The face of the target that this binder covers is a greasy patch on helices, with acidic residues around it and a short loop beside it. The target is acyl carrier protein from Sphingomonas, a small protein of the family that carries growing fatty acid chains. Both the structures and the outcomes below come from a structure prediction model; no assay has measured any of them, so whether any design really binds is unknown.

Target sequence, possibly one domain of the protein: MTKEEFLRSVGEVIEAEQPLEPGRDLADYPTWDSLGILSLIDLFEELGIAVDLEALSALKTTDELVALAGSAIDG
Starting antibody Fv, heavy chain (HC) then light chain (LC): VH: EVQLVESGGGLVQPGGSLRLSCAASGFTIKNDVMHWVRQAPGKGLEWVAVISPKFGFTAYADSVKGRFTISADTSKNTAYLQMNSLRAEDTAVYYCARLYRPGEDQAVYWGQGTLVTVSS VL: DIQMTQSPSSLSASVGDRVTITCRASQDIRTSLAWYQQKPGKAPKLLIYSGSNLESGVPSRFSGSGSGTDFTLTISSLQPEDFATYYCQQSLEFPWTFGQGTKVEIK

Co-folded model of the target and the binder:
């Protein structure tokens, strides 16, 4: 899964009104909150990403989110 | 038409137990997130608990952790709040709610509330 | 846990006045804040979501602003039906938390 595919999937799951793009502040995406992050559990489990809701809620940028996804991302 | 109907409130002694029910209609709680919120007489709102049946997730306010358990029976479309080790400060109107969610479905629904009185 | 502090706890104002209520979060909650209105004997009603978005059916005299830790609910021209208690509520992380409320009384 590429970085772009990962961010697109995240945006779809949290029902973001705009595409998640690299290098963006997560504050640009109001659906990135406790309920949005909760909705990502299935996606992250499919990708083998450890689910840590506290760590996810502390993220500031889409680049940090990609970094957290780590080896599940090919790009 | 969405409706949330709480039941099970009443008078209970300190240290006692009570189970509240929240029967939902007009939507399916299986894929939704249900909350309990309480309000002591003359006081403000206090968030109590949440359940996501789809994700098997629950969380609680610190004031009720270890004493209250939120659960759901998706076949009955009903959420529950099991309240144990009740204290006088748990006296409140208890609302079940489908609260604000960012995204396409912004609809917020509250039940009518059910009164729990914890008194000797 | 994130604590929400509202100010003032109560206020009195005349019809037509501009009313401002503030809410401060104990840590950065970005825009994950909602404002509710509650009238006596009734369940709360959502006014503003995500810090500044007006809920459908809510009069345009209500507005929300702010991000991070400091948020404001404004009623641009107070009406008699705006007598109520107002609550802010953060949804960034569990446990969710409400402010203690602001009671608005019409003179």
């Amino acid at each position: 899964m590429t970085k772009e595919e990962f961010l697109r999937s995240v945006g779809e799951v949290i029902e973001a009104e705009q595409p998640l793009e690299p290098g963006r502040d997560l504050a640009d995406y109001p659906t990135w909150d406790s309920l949005g992050i909760l909705s990502l559990i299935d996606l992250f489990e499919e990708l083998g990403i450890a689910v840590d809701l506290e760590a996810l809620s502390a993220l500031k940028t889409t680049d940090e989110l990609v970094a957290l996804a780590g080896s599940a991302i090919d790009g | 038409e969405v409706q949330l109907v709480e039941s099970g409130g009443g008078l209970v002694q300190p240290g006692g137990s009570l189970r509240l029910s929240c029967a939902a209609s007009g939507f399916t709680i299986k894929n939704d997130v249900m909350h309990w919120v309480r309000q002591a007489p003359g006081k403000g709102l206090e968030w109590v608990a949440v359940i996501s049946p789809k994700f098997g997730f629950t969380a609680y306010a610190d004031s009720v952790k270890g004493r209250f358990t939120i659960s759901a029976d998706t076949s009955k479309n009903t959420a529950y709040l099991q309240m144990n080790s009740l204290r006088a400060e748990d006296t409140a109107v208890y609302y079940c709610a489908r609260l604000y969610r960012p995204g396409e479905d912004q609809a917020v629904y509250w039940g009518q509330g059910t009164l729990v009185t914890v008194s000797s | 846990d994130i604590q929400m502090t509202q100010s003032p706890s109560s206020l009195s104002a005349s019809v037509g006045d501009r009313v401002t209520i503030t809410c401060r979060a104990s840590q950065d909650i970005r825009t994950s804040l909602a404002w509710y209105q509650q009238k006596p004997g009734k369940a709360p009603k959502l006014l503003i979501y995500s810090g500044s978005n007006l809920e459908s059916g809510v009069p345009s005299r209500f507005s929300g602003s702010g991000s991070g830790t400091d948020f404001t609910l404004t009623i641009s021209s107070l009406q008699p039906e705006d007598f109520a208690t107002y609550y802010c509520q953060q949804s960034l992380e569990f446990p969710w938390t409400f402010g203690q409320g602001t009671k608005v009384e019409i003179k």

Numbers count straight along each chain shown. Binder residues carry HC or LC; residues without a prefix belong to the target. The greasy patch includes L35, L38, I41 and L53, the acids include E15, E17, D33 and D42, and S34 sits near the middle. In the starting model, HC F55 and F57 lie over the patch, while LC R30, S91, F94 and W96 gather around A27, S34 and L35. Each step is tried on the best design so far, the incumbent.

What happens when three loop residues change together: HC R101K, HC E104R and LC F94Y? In the incumbent, HC R101 grazes L35, HC E104 grazes E15, and LC F94, in the third light-chain loop, rests against S34.

Computed binding goes down, and the incumbent stays. The model does not settle on a trustworthy placement for this version, so there are no new contacts to read, and the three substitutions cannot be told apart.

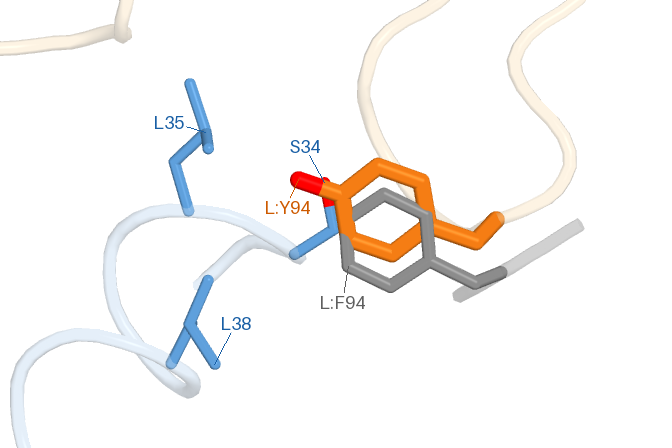
LC F94Y near S34, L35 and L38, with the old side chain gray, the new one orange and the target's residues blue. Dashes in these pictures mark polar contacts in a single prediction; the description keeps to bonds found in a majority of the models.

Can two large side chains be swapped at once, HC F55N and LC R30Y? HC F55, in the second heavy-chain loop, covers L38, S39, I41 and D42. LC R30, in the first light-chain loop, lies against A27 and its side chain H-bonds to the backbone of S57 and L59.

Computed binding holds about level, so the incumbent is kept. HC N55 only skims L38, I41 and D42, and LC Y30 keeps A27 but not the H-bonds. HC S52 now leans on L38, which may offset part of the loss.

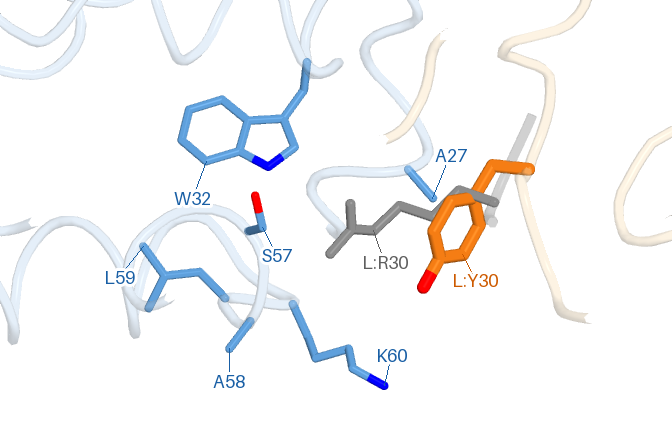
LC R30Y beside A27, W32, S57, A58, L59 and K60.

What if HC F55 takes a longer polar side chain instead, as the single substitution F55Q? The phenylalanine starts with the same four neighbors: L38, S39, I41 and D42.

Computed binding goes up, and F55Q joins the incumbent. HC Q55 still sits against L38 and I41, and HC S52 again reaches L38. A likely reason is that glutamine suits a spot where greasy residues meet the acid D42, being polar yet long enough to keep touching the patch.

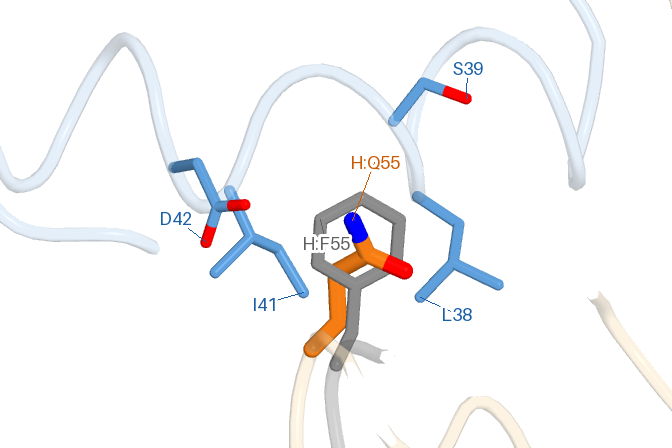
HC F55Q beside L38, S39, I41 and D42.

Next, the third heavy-chain loop: what do HC L99I and HC P102S do together? HC L99 has no lasting contact with the target, while HC P102 presses on T31 and L35.

The model's estimate of binding rises, and both substitutions are carried forward. HC I99 lightly meets L35, and HC S102 touches nothing for long. Nearby, HC R101 moves against T31 and forms a salt bridge with D33, though HC E104 loses a backbone H-bond to E15. The new pairing of opposite charges may explain the gain, but which substitution brings it about is not separable here.

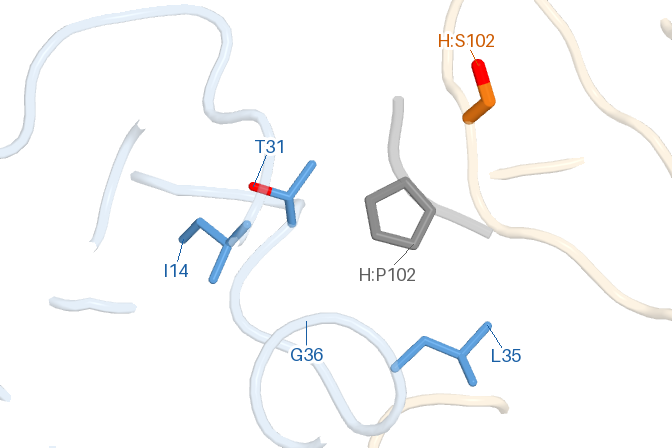
HC P102S near I14, T31, L35 and G36.

Does the third light-chain loop tolerate proline in place of an acid, LC E93P? LC E93 makes only a light contact with S34.

Computed binding goes up, and the proline is kept. LC P93 lightly meets S34 and S57. The side chain of HC Q55 gains an H-bond to the backbone of I41, and that of LC R30 one to the backbone of S57, although LC R30 also lies near the like-charged K60. Removing a negative charge probably helps against so acidic a target.

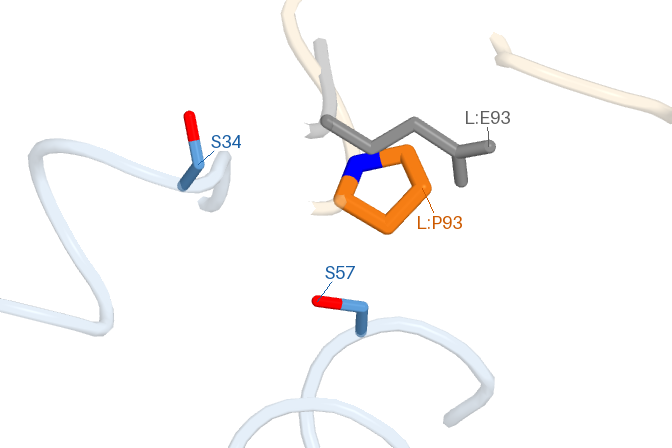
LC E93P beside S34 and S57.

How do two small changes fare together, HC S102A and LC D28E? HC S102 lightly touches E15, and LC D28 forms a salt bridge with K60.

Computed binding goes down a long way; the incumbent stands. HC A102 has no steady contact, and LC E28 merely grazes K60. HC Q106 picks up contact with D33 and H-bonds to the backbone of S34 and L35, but the H-bonds from HC Q55 to I41, HC G103 to E15 and LC R30 to S57 disappear. Glutamate has aspartate's charge but a longer side chain, and that extra length may cost the salt bridge. The pair leaves the blame shared.

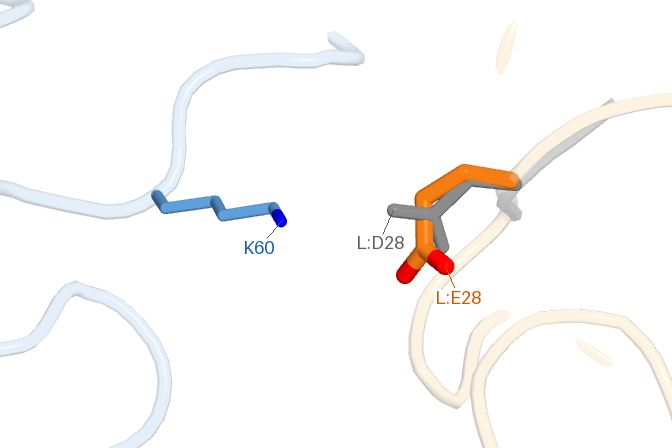
LC D28E near K60, with the old binder laid onto the new pose.

HC E104 lies against E17, acid beside acid. Does removing its side chain, HC E104G, relieve the strain?

Computed binding goes down, so the glutamate remains. HC G104 just reaches T31. HC V33 and I99 settle on L35 and HC Q106 on D33, but HC S52 leaves L38, and HC R101 and G103 lose their H-bonds to T31 and E15. Whatever repulsion is eased, the lost contacts probably cost more.

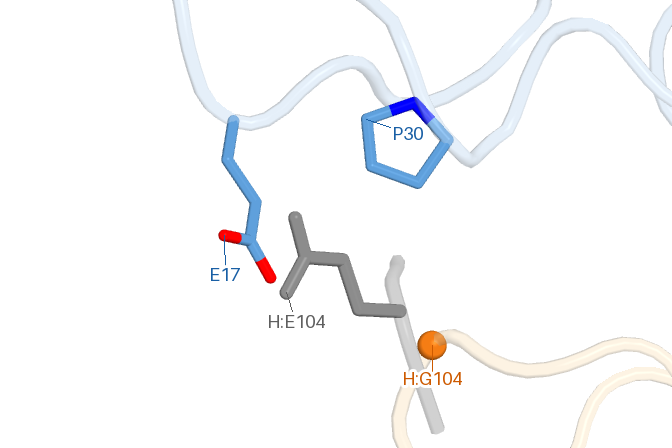
HC E104G near E17 and P30.

What does LC R30Y do on its own in the present incumbent? The arginine lies on A27, H-bonds through its side chain to the backbone of S57 and L59, and sits close to K60.

The prediction falls sharply, and the arginine stays. LC Y30 rests on A27 and K60 without those H-bonds. HC V33 gains L35 and HC E104 gains P30 and T31, while HC S52 leaves L38 and HC Q55 leaves I41. Losing a charged side chain that can H-bond is the likely cost. The same substitution held level earlier, but in a different background and alongside HC F55N.

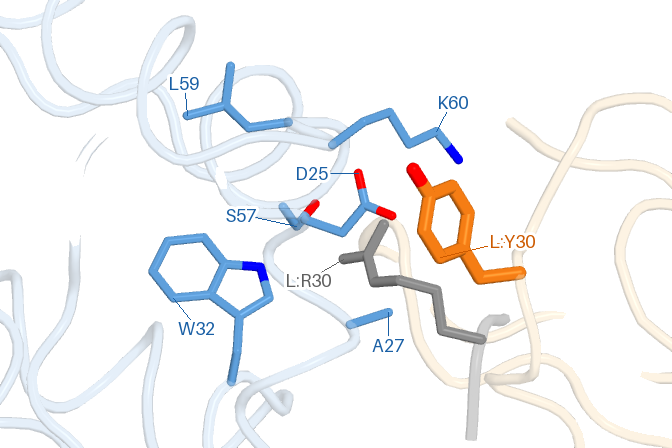
LC R30Y near D25, A27, W32, S57, L59 and K60.

Can a flexible greasy side chain stand in for a ring, as in LC F94M? LC F94 fills a place against S34 and L53.

Computed binding goes down a long way, and the phenylalanine is retained. Oddly, LC M94 touches the same two residues. HC Q55 gains D42 and HC I99 gains L35, but HC S52 loses L38 and LC R30 loses its H-bonds to S57 and L59. The direct contacts do not explain the drop; the lost aromatic ring may matter.

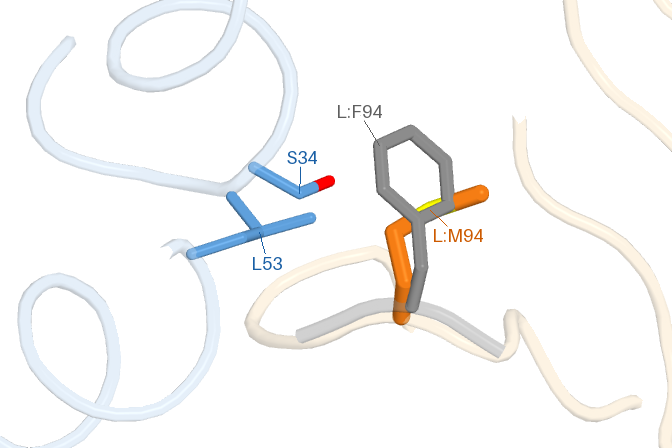
LC F94M beside S34 and L53.

What of HC H35R with LC F94I? HC H35, in the first heavy-chain loop, just touches L35, and LC F94 still covers S34 and L53.

Again computed binding drops far, and neither substitution is adopted. The model finds no dependable pose, so the contacts offer no explanation and the two changes cannot be separated.

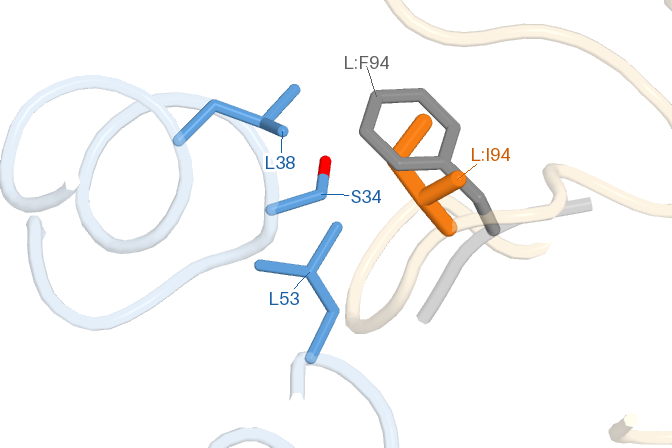
LC F94I near S34, L38 and L53.

If LC R30 keeps its positive charge but changes shape, as R30K, while HC S102D adds an acid, what follows? LC R30 has its contact with A27, its H-bonds to S57 and L59 and its closeness to K60; HC S102 lightly touches E15.

Computed binding goes down, and by a large margin, so the incumbent is unchanged. LC K30 lies against K60 without the H-bonds, and HC D102 finds no steady partner. HC V33 and I99 gain L35 and HC E104 gains P30, but HC S52 loses L38, and HC R101 and G103 lose their H-bonds to T31 and E15. Positive charge alone seems not to replace arginine, though HC S102D clouds the reading.

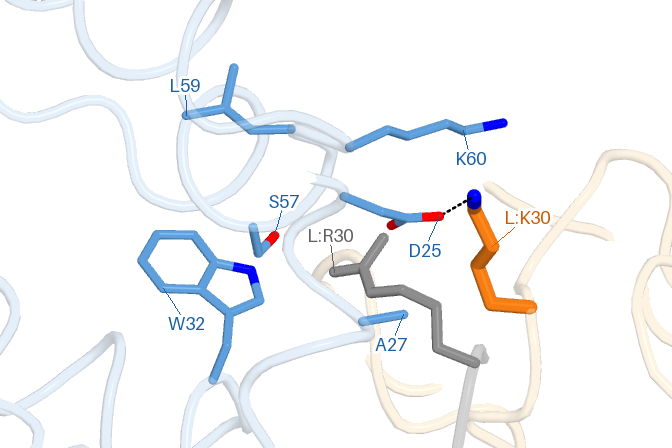
LC R30K near D25, A27, W32, S57, L59 and K60.

How does a triple change do: HC I99T, HC S102T and LC F94D? HC I99 skims L35, HC S102 skims E15, and LC F94 covers S34 and L53.

A steep fall in computed binding leaves the incumbent in place. HC T99 now rests on L35, but HC T102 and LC D94 hold no steady contact. HC V33 and Q106 also reach L35, while HC S52 loses L38 and the H-bonds from HC R101 to T31 and HC G103 to E15 vanish. A charged aspartate is probably a poor match for greasy L53, though three changes share the result.

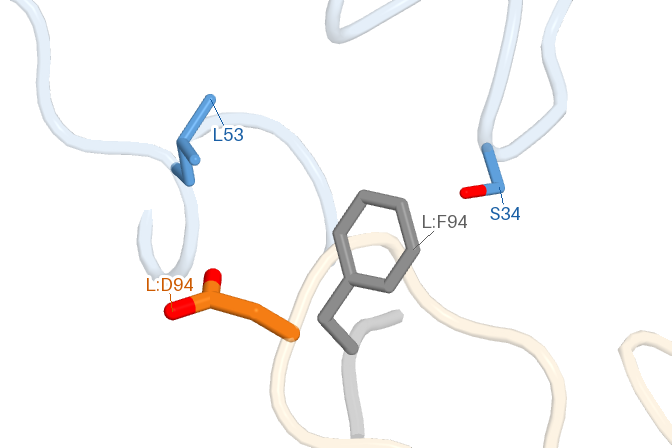
LC F94D beside S34 and L53.

Can the first light-chain loop find new partners through LC D28K and LC R30N, with HC I99L added? LC D28 holds its salt bridge with K60, LC R30 its contact with A27 and H-bonds to S57 and L59, and HC I99 its light touch on L35.

Computed binding goes down a long way, and the incumbent holds. The whole pose shifts. LC K28 forms a salt bridge with D25 and lies on A27, LC N30 keeps only A27, and HC L99 and V33 sit on L35. HC Q55 loses its H-bonds to the backbone of I41 and D42, and HC G103 its own to E15. One new salt bridge apparently does not repay these losses; no single substitution can be blamed.

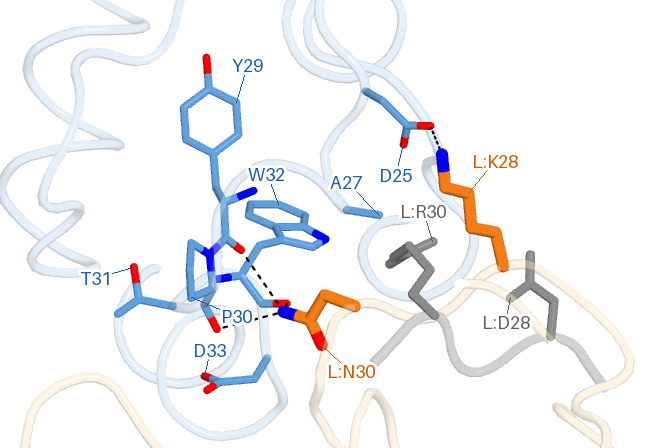
LC R30N and D28K near D25, A27, Y29, P30, T31, W32 and D33.

What do two bulkier residues do, HC G103H and LC S32R? The backbone of HC G103 H-bonds to E15, and LC S32 grazes D33.

Computed binding goes down heavily, and both are dropped. HC H103 has no steady contact, and LC R32 skims W32. HC V33 gains L35 and LC R30 a salt bridge with D25, but LC D1 comes near the like-charged E54, and the side-chain H-bonds from HC Q55 to I41 and from LC R30 to S57 and L59 are gone. The added bulk may be hard to fit, though the pair cannot be untangled.

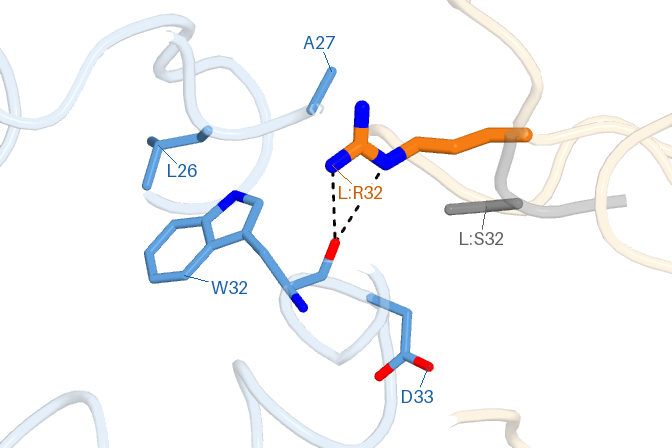
LC S32R near L26, A27, W32 and D33.

What comes of HC G56N, HC Q106L and LC S91Y together? HC G56 and Q106 have no steady contact, while the backbone of LC S91 H-bonds with S34.

Computed binding goes up, and all three enter the incumbent. LC Y91 keeps the H-bonds with S34 and adds contact with L35, which HC L106 also brushes; HC N56 still touches nothing steadily. H-bonds from HC Q55 to I41 and LC R30 to S57 and L59 are lost. An aromatic ring over greasy L35 plausibly makes up for them, though the three arrive together.

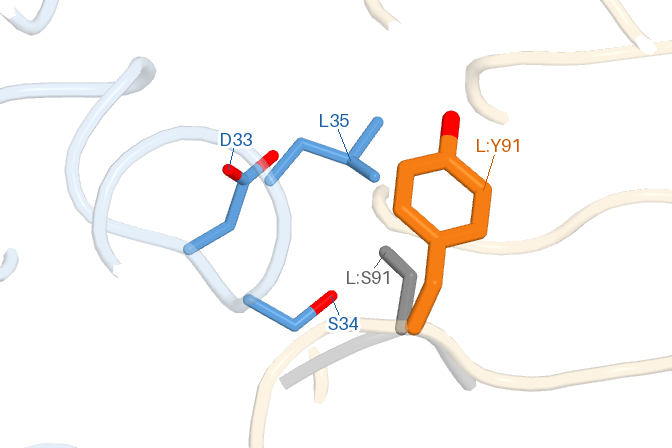
LC S91Y beside D33, S34 and L35.

And HC D32A with LC L92G? HC D32 has no steady contact, while LC L92 leans on D33 and shares a backbone-to-backbone H-bond with S34.

Computed binding goes down, so neither is taken. HC A32 is still without contact; LC G92 keeps the H-bond but not D33. LC R30 regains its H-bond to L59, while LC F94 leaves L53. Glycine's missing side chain probably contributes.

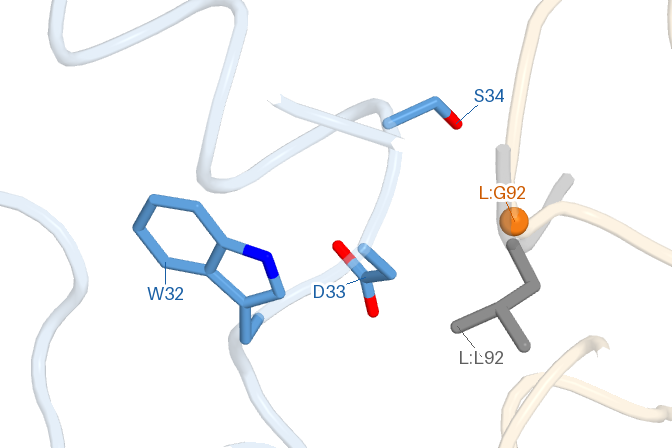
LC L92G beside W32, D33 and S34.

The best design overall is therefore the incumbent that took in HC G56N, HC Q106L and LC S91Y. It also carries HC F55Q, L99I and P102S and LC E93P, and its computed binding is far above the start.

Final design, heavy chain then light chain: VH: EVQLVESGGGLVQPGGSLRLSCAASGFTIKNDVMHWVRQAPGKGLEWVAVISPKQNFTAYADSVKGRFTISADTSKNTAYLQMNSLRAEDTAVYYCARIYRSGEDLAVYWGQGTLVTVSS VL: DIQMTQSPSSLSASVGDRVTITCRASQDIRTSLAWYQQKPGKAPKLLIYSGSNLESGVPSRFSGSGSGTDFTLTISSLQPEDFATYYCQQYLPFPWTFGQGTKVEIK

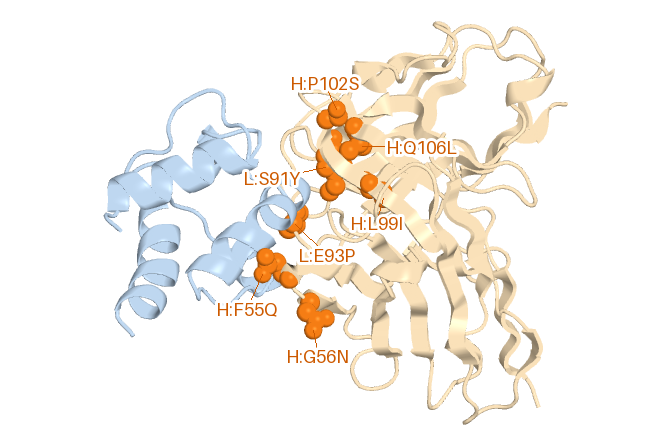
The whole final complex, target pale blue and binder pale orange, with the side chains that differ from the start as orange spheres.

What does this target want from a binder? The predictions favor an aromatic LC F94 over S34, L38 and L53: methionine alone costs a great deal, and tyrosine, isoleucine and aspartate all fail in company. They favor arginine at LC 30, lying on A27 and H-bonding to nearby backbone; no replacement beats it, though only tyrosine is tested alone. At HC 55, a polar glutamine reaching I41, D42 and E45 does better than phenylalanine. LC Y91 over L35 looks useful but is never isolated, as does HC R101 paired with D33.

Around these, the predictions favor proline over glutamate at LC 93, yet keeping glutamate at HC 104 despite E17 nearby, so removing acids is no blanket rule. More tentatively, since changes there always come in company, they favor aspartate at LC 28, leucine at LC 92 and serine at HC 102. What to avoid is trading LC F94 or R30 for a rough look-alike, or counting on a new contact to repay the H-bonds and greasy contacts lost elsewhere.